The surface this binder covers on the bacterial chaperone Skp is a long, mostly helical strip, with nonpolar side chains at one end and a run of charged and polar ones toward the other. The binder is an 80-residue helical miniprotein that lays its third helix along that strip, with further contacts from the end of helix 2. All structures and binding outcomes here come from computational prediction, not from measurement.

Target sequence: MLKRLAVFMGLLMISQLSQAEIKIGVVNIPLLMANAPQAAEAKKRLEKEFSPKDKQLVAQQKGIKNLEERLSRDGLTMTESKKRDLEREIISKRRDAQRAQQEFKEDFSIRRNEELGKMQNRIIEAVKALAEEGDYDLLLTEGVIHASDKVDVTDKVQAKLSTMP

Starting binder: DDDDDDEAAGAFFQMAFLAAEYIKENGNEEIYREFMEIFEEEAEDMLLNADDDDVDEVISAYLDFKFDFDLYFYAQQQQQ

Predicted structure:
């Protein structure tokens, strides 16, 4: 009698342990960054900042192209002095444009990285808020080859991002 | 109807979009850098040939594409 009761109690305890579940979610961070409302605002700020600079670079390159075409077309009929002045002008403008292009690339990279860093922090805040509200034990973001729609919480994090400043 | 002059910018960005989708699935940082060098060169050539009235629109599309594509790959690098 006592041995059978102990075995029964042990089976009940094993059954209770097997019912413990961990709540896991999967989050696609790259997709969230691409679709976050904050991405649209970052894009607008970068376009406002860099569009005039890129327009200046384009104007420089068009100016150089025009001078090069003039040299190619009319160079043999120019005076030696005028040809020399044109050649010097082209060389000088190429160097200026090359410097401006390099500065543009560096400045854009710095500003882009600043904006991406701000966006990442906002996404982390949204993920943590979702984890707390949904009682998630673990939220995975990388190294996930497959996740069913049931565990994929990317849309829920997206919704939280839309309510954040 | 299939004139290169009026539709060249649209065709360029459509091709760039298709290449970006391929690189997202099959690429790495090296393929990304190779693509961006090609994209930058082709965008510059397109801007040199654009009318002054169209330059602002082409620049906006260029910066928009560059940000969206960079964003996707940059986010993946931060996960490592």
């Amino acid at each position: 009698m006592l041995k059978r009761l102990a075995v029964f109690m042990g089976l009940l305890m094993i059954s209770q342990l097997s019912q413990a579940e961990i709540k896991i979610g999967v989050v696609n961070i790259p997709l969230l960054m691409a679709n976050a409302p904050q991405a649209a605002e970052a894009k607008k700020r970068l376009e406002k900042e860099f569009s005039p600079k890129d327009k200046q670079l384009v104007a420089q390159q068009k100016g150089i192209k025009n001078l090069e075409e003039r040299l190619s077309r009319d160079g043999l009929t120019m005076t030696e002095s005028k040809k020399r002045d044109l050649e010097r002008e082209i060389i000088s403008k190429r160097r200026d444009a090359q410097r401006a292009q390099q500065e543009f690339k560096e400045d854009f990279s710095i500003r882009r990285n600043e904006e991406l860093g701000k966006m990442q922090n906002r996404i982390i805040e949204a993920v943590k808020a979702l984890a707390e509200e949904g009682d998630y034990d673990l939220l995975l973001t990388e190294g996930v080859i497959h996740a069913s729609d049931k565990v994929d919480v990317t849309d829920k994090v997206q919704a939280k991002l839309s309510t954040m400043p | 109807d299939d004139d290169d002059d009026d539709e060249a910018a649209g065709a360029f960005f459509q091709m760039a979009f298709l290449a970006a989708e391929y690189i997202k699935e099959n690429g790495n940082e090296e393929i990304y850098r190779e693509f961006m060098e090609i994209f930058e060169e082709e965008a510059e050539d397109m801007l040199l040939n654009a009318d002054d009235d169209d330059v602002d629109e082409v620049i906006s599309a260029y910066l928009d594409f560059k940000f969206d594509f960079d964003l996707y790959f940059y986010a993946q690098q931060q996960q490592q």

Each variant is made from the best design so far, the incumbent, and compared with it. Mutations are always in the binder, and target residues are labelled as Skp's.

L48D with D64G is predicted to weaken binding greatly. In the starting design, L48 on helix 2 rests against Skp Q61, and D64 on helix 3 forms a salt bridge with Skp K43. The variant has no reliable docked arrangement, so its contacts can't be read. Losing leucine's packing and putting a flexible glycine in a helix are both plausible costs, and the starting design stays.

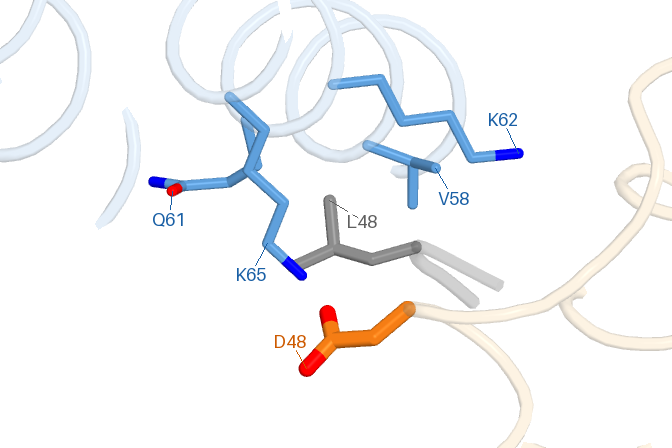
L48D beside Skp V58, Q61, K62 and K65, with the old side chain gray, the new one orange and target residues blue. Here and below, any dashes link polar atoms that lie close in one sampled model; only those that persist from model to model count as bonds in the text.

Y62R with A75I, both on helix 3, is expected to enhance affinity substantially. Y62 only grazes Skp D54, whereas arginine forms a salt bridge with it. I75 keeps alanine's contacts with Skp P30 and M33 and reaches A34 too, although binder L71 stops packing against Skp A34 and binder Q78 against Skp Q120. The charge pair and the fuller hydrophobic fit could each contribute, and both mutations are carried forward.

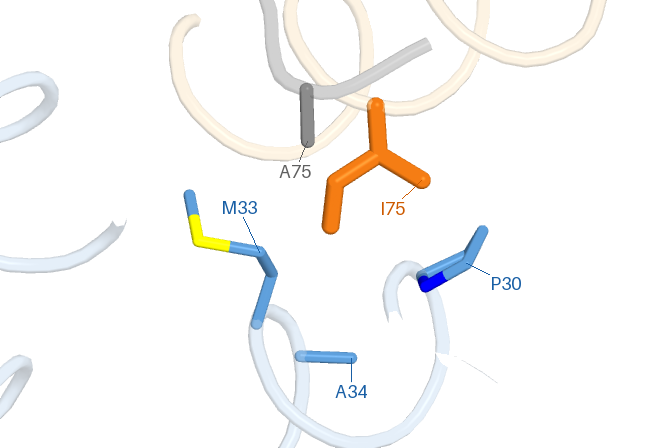
A75I with Skp P30, M33 and A34.

Combining I75M and Q78S is predicted to impair binding severely. Methionine retains only Skp P30 from the patch isoleucine covers, and the short serine trades Q78's hydrogen bond to Skp Q120 for glancing contacts with Skp P30 and E142. Either could loosen this end of helix 3, and neither is kept.

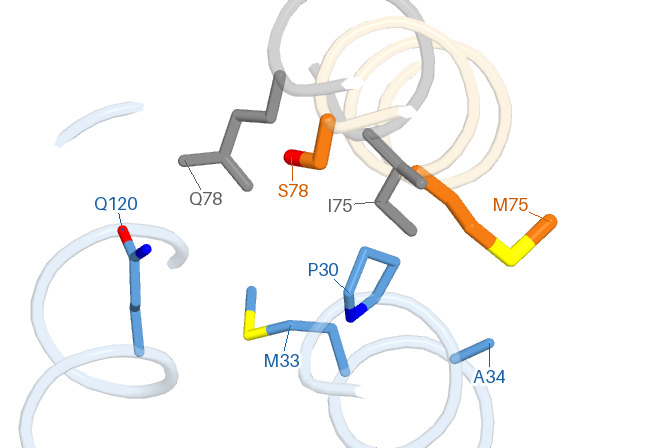
I75M and Q78S with Skp P30, M33, A34 and Q120.

For Y74A plus Q78N, the prediction is much weaker binding. Y74 lies against Skp M33 and L116 and hydrogen bonds to Skp Q120, while alanine scarcely reaches L116. Asparagine, one carbon shorter than glutamine, loses position 78's hydrogen bond as well, and binder F67 loses contact with Skp L116. Removing the ring looks costly, but the effects aren't separated. The incumbent stands.

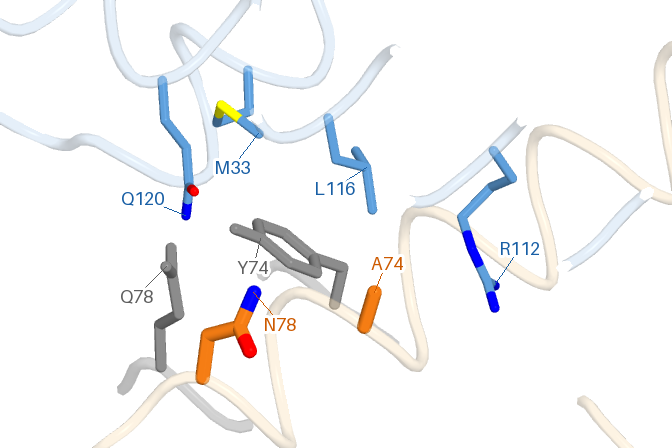
Y74A and Q78N with Skp M33, R112, L116 and Q120.

D64S alone is predicted to improve binding. The aspartate pairs with Skp K43 but also sits near the negative Skp E47. Serine still lies against that lysine and hydrogen bonds to it, so relief from repulsion apparently outweighs the lost salt bridge. It pays to check all the neighbours of a charge. S64 joins the incumbent.

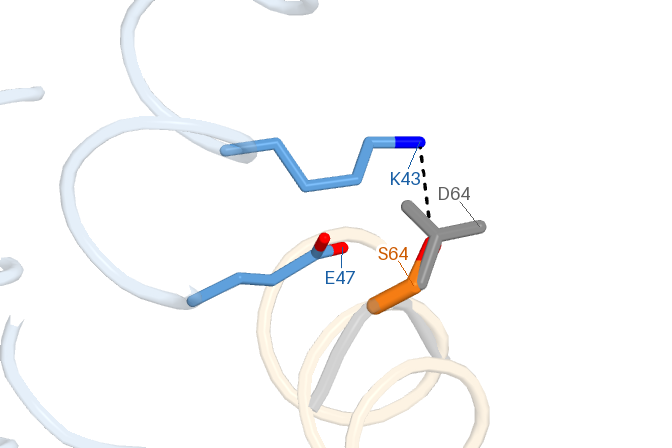
D64S with Skp K43 and E47.

F65I, one position along helix 3, is expected to reduce affinity. Neither side chain makes a lasting contact with Skp, so the interface doesn't explain this. The phenylalanine may support the binder's own fold, and it stays.

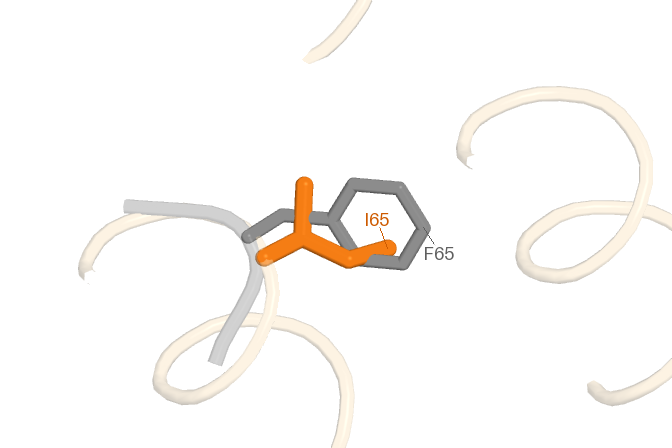
F65I, with no Skp residue near enough to be drawn.

Together, D56Q, I59K and Q79W are predicted to weaken binding sharply. In the incumbent, D56 forms a salt bridge with Skp K55, I59 nestles among Skp S51, D54, K55 and V58, and Q79 touches Skp P30. The variant can't be placed on the target with confidence. Removing an acid and adding a lysine beside Skp K55 seems a poor charge match, though the bulky tryptophan may also matter. All three are dropped.

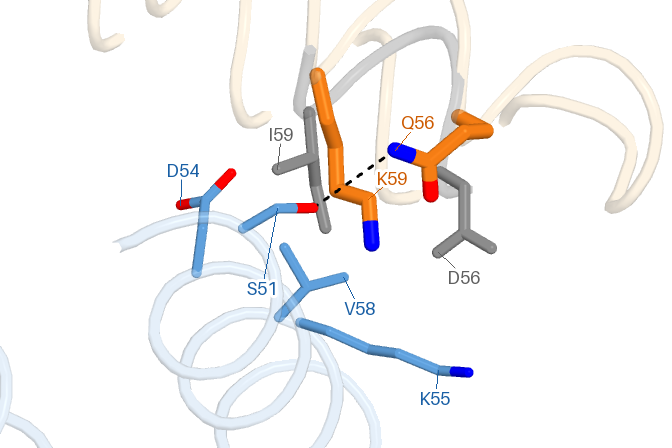
I59K and D56Q with Skp S51, D54, K55 and V58.

With F67L, Y74D and I75R, affinity is expected to fall steeply. F67 normally sits among Skp A39, A42, K43, L46 and L116, while Y74 and I75 together cover Skp P30, M33, A34 and L116. No dependable complex emerges for the variant. It shrinks an anchor and puts two charges against a largely nonpolar surface, where shedding their water would probably be expensive. The incumbent is unchanged.

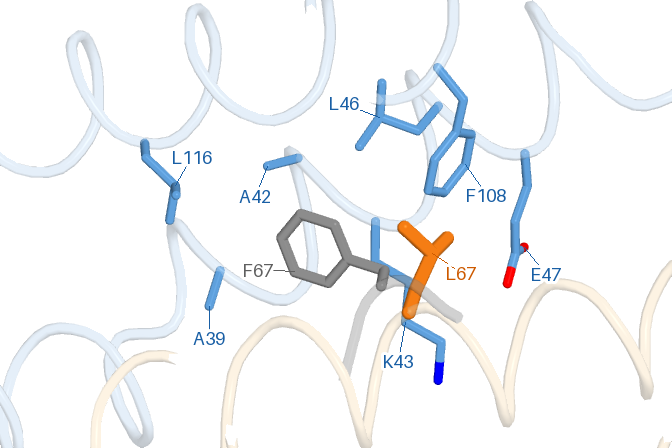
F67L with Skp A39, A42, K43, L46, E47, F108 and L116.

L47F paired with Q78H is predicted to impair binding greatly. L47 on helix 2 leans on Skp V58, whereas Q78 in this incumbent only brushes Skp Q120 and E142. The variant's placement is uncertain, so a ring fitting badly in leucine's space is only a guess, and histidine can't be excluded. Both are discarded.

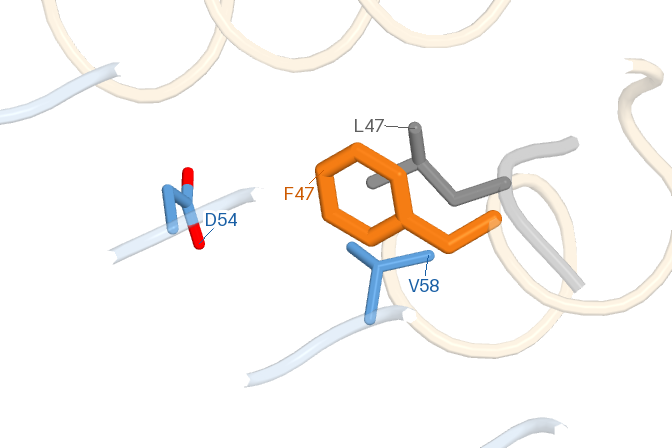
L47F with Skp D54 and V58.

The combination E25K, Q78L and Q79K is predicted to strengthen binding. Position 25 on helix 1 has no stable target contact before or after, and K79 lies against Skp P30 just as glutamine does. L78 adds faint contacts with Skp I29, P30 and M33 to those with Skp Q120 and E142. Leucine may suit that nonpolar edge, but such light contacts don't settle the cause. All three enter the incumbent.

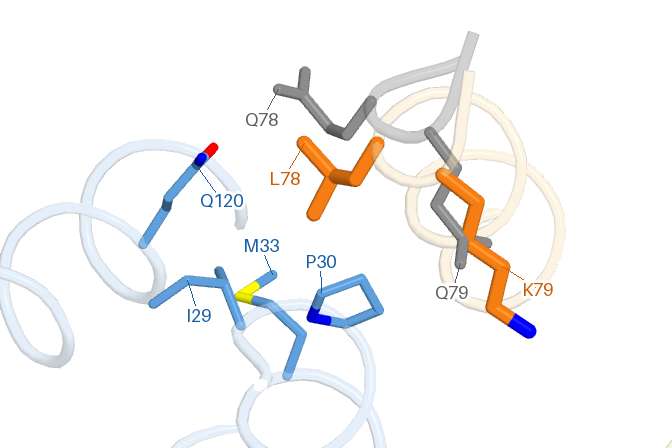
Q78L and Q79K with Skp I29, P30, M33 and Q120.

A variant carrying L48E, R62H and L71W is expected to reduce affinity drastically. E48 keeps contact with Skp Q61 but loses Skp K62. H62 replaces the salt bridge to Skp D54 with a hydrogen bond and touches Skp F104. W71 spreads from Skp L116 to Skp M33, A39 and M119, and hydrogen bonds to the backbone of that M33. Elsewhere, binder E44 gains a hydrogen bond to Skp Q101, but binder F67 loses Skp A39 and L116, and binder V55 loses Skp K55. Tryptophan may be crowding F67, making new contacts at the expense of better ones. None of the three is kept.

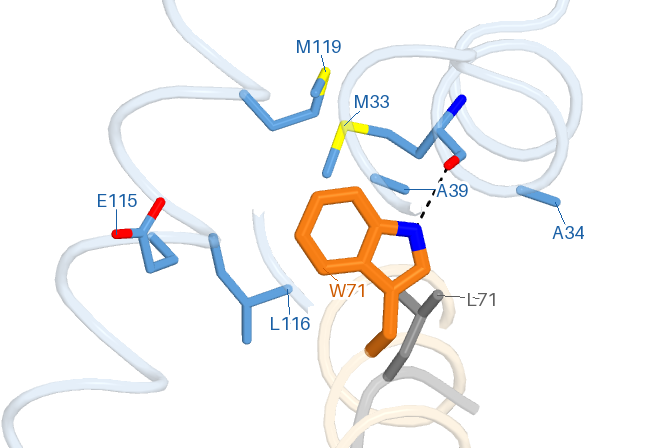
L71W with Skp M33, A34, A39, E115, L116 and M119.

M15A, A19E and S60K leave predicted binding about the same. Positions 15 and 19 on helix 1 don't steadily engage Skp in either form. On helix 3, S60 hydrogen bonds to Skp E47, while lysine merely skims Skp E47 and S51. The incumbent holds.

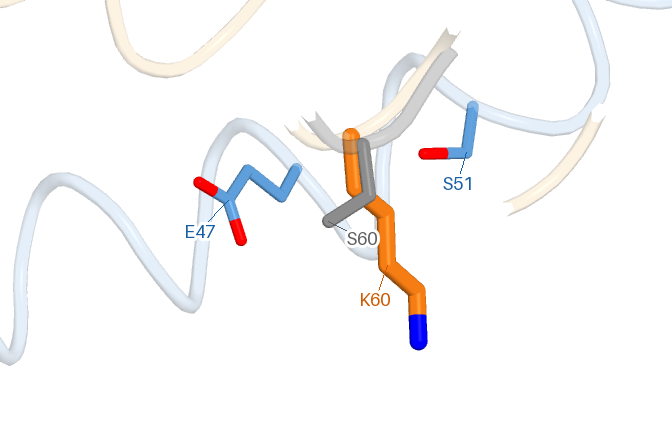
S60K with Skp E47 and S51.

When S60K comes with E7A and F39L, it is predicted to weaken binding. Again the hydrogen bond to Skp E47 becomes a marginal contact, and here binder V55 also leaves Skp K55. Positions 7 and 39, on helices 1 and 2, have no persistent target contacts before or after, so any effect from them is presumably indirect. The variant is set aside.

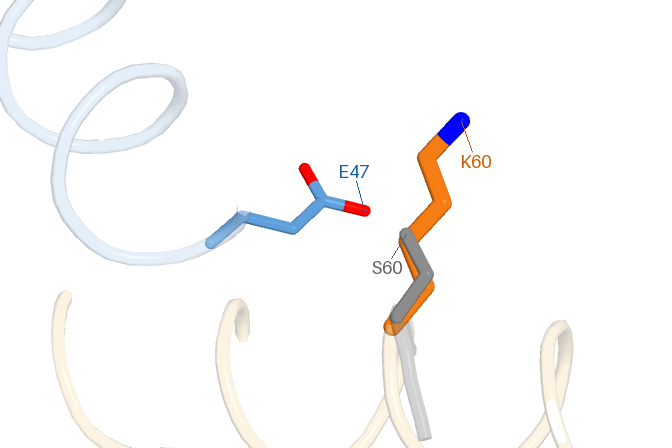
S60K, from the variant with E7A and F39L, beside Skp E47.

By itself, S60K is expected to leave affinity essentially unchanged. Lysine lies against Skp E47 in place of serine's hydrogen bond, but forms no salt bridge despite the opposite charges. This suggests that the preceding loss involves E7A, F39L or both. S60 is retained.

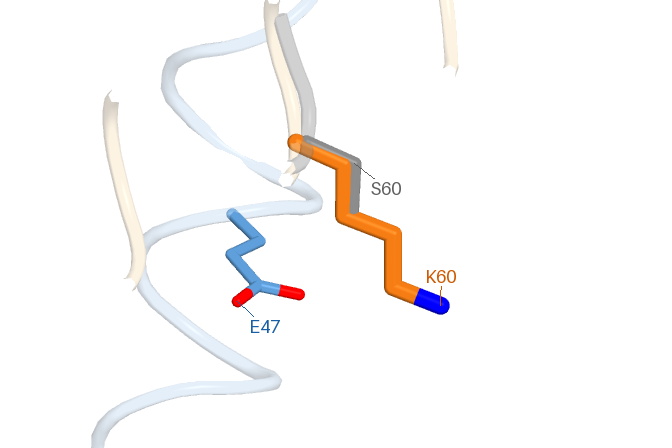
S60K as a single mutation, beside Skp E47.

D68R is predicted to impair binding severely. D68 on helix 3 forms a salt bridge with Skp K43, and arginine puts a positive charge beside that lysine instead. Binder V55 also loses Skp K55, and binder L63 loses Skp F104, as though repulsion shifts the helix. The aspartate stays.

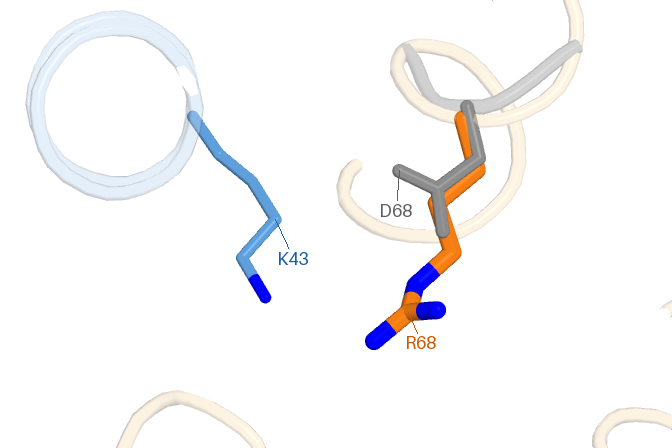
D68R with Skp K43.

Introducing V55S, L63F and F67E is expected to reduce affinity greatly. Serine gives up valine's contact with Skp K55. L63 lies against Skp E47, F50, S51 and F104, whereas F63 meets Skp L46, E47 and F108. E67 touches Skp K43 and F108 but abandons the nonpolar residues that surround the phenylalanine. Binder I59 and K66 also lose Skp S51 and F108, respectively. The middle of helix 3 seems less well seated, and the variant is rejected.

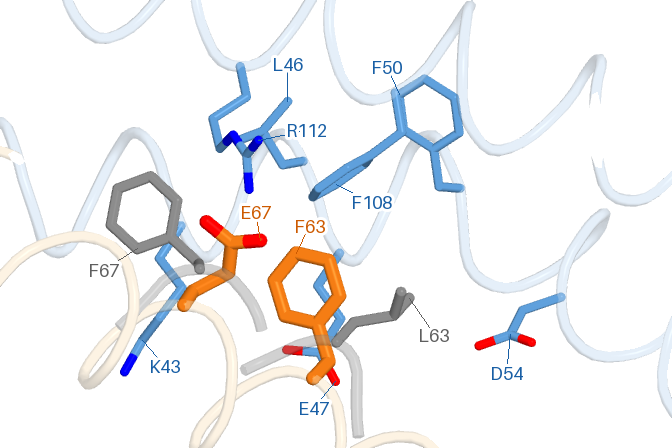
L63F and F67E with Skp K43, L46, E47, F50, D54, F108 and R112.

The best design overall carries E25K, Y62R, D64S, A75I, Q78L and Q79K. It is predicted to bind much more strongly than the starting design, with a confidently modelled interface.

Final binder: DDDDDDEAAGAFFQMAFLAAEYIKKNGNEEIYREFMEIFEEEAEDMLLNADDDDVDEVISARLSFKFDFDLYFYIQQLKQ

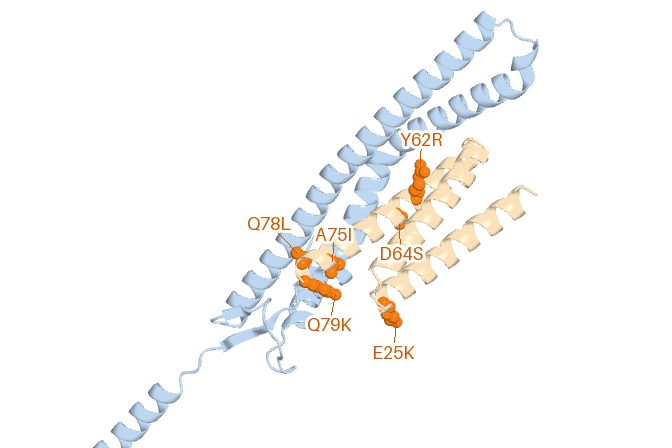
The whole final complex, with Skp pale blue, the binder pale orange and side chains that differ from the start as orange spheres.

For this face of Skp, the predictions favor a helix with a well-fitted hydrophobic stripe. That means I59 and L63 along Skp's F50 to K55 stretch, an aromatic F67 among Skp A39, A42, L46 and L116, then L71 and Y74 on Skp L116 and a branched I75 over Skp P30, M33 and A34. From helix 2, L47 and L48 extend the contact to Skp V58, Q61 and K62. Much of this evidence comes from combined mutations, so each residue's share is uncertain.

Around the stripe, the predictions favor matched charges: binder D52, D56, D68 and D70 opposite Skp K62, K55, K43 and R112, and binder R62 opposite Skp D54. Position 64, close to both Skp K43 and E47, does better with a small neutral serine than with aspartate, while position 60 accepts serine or lysine. They argue against a positive charge at 68, charges within the stripe, and assuming that a larger ring at 47, 63 or 71 fits better. Even residues without steady target contact, such as F65, deserve care.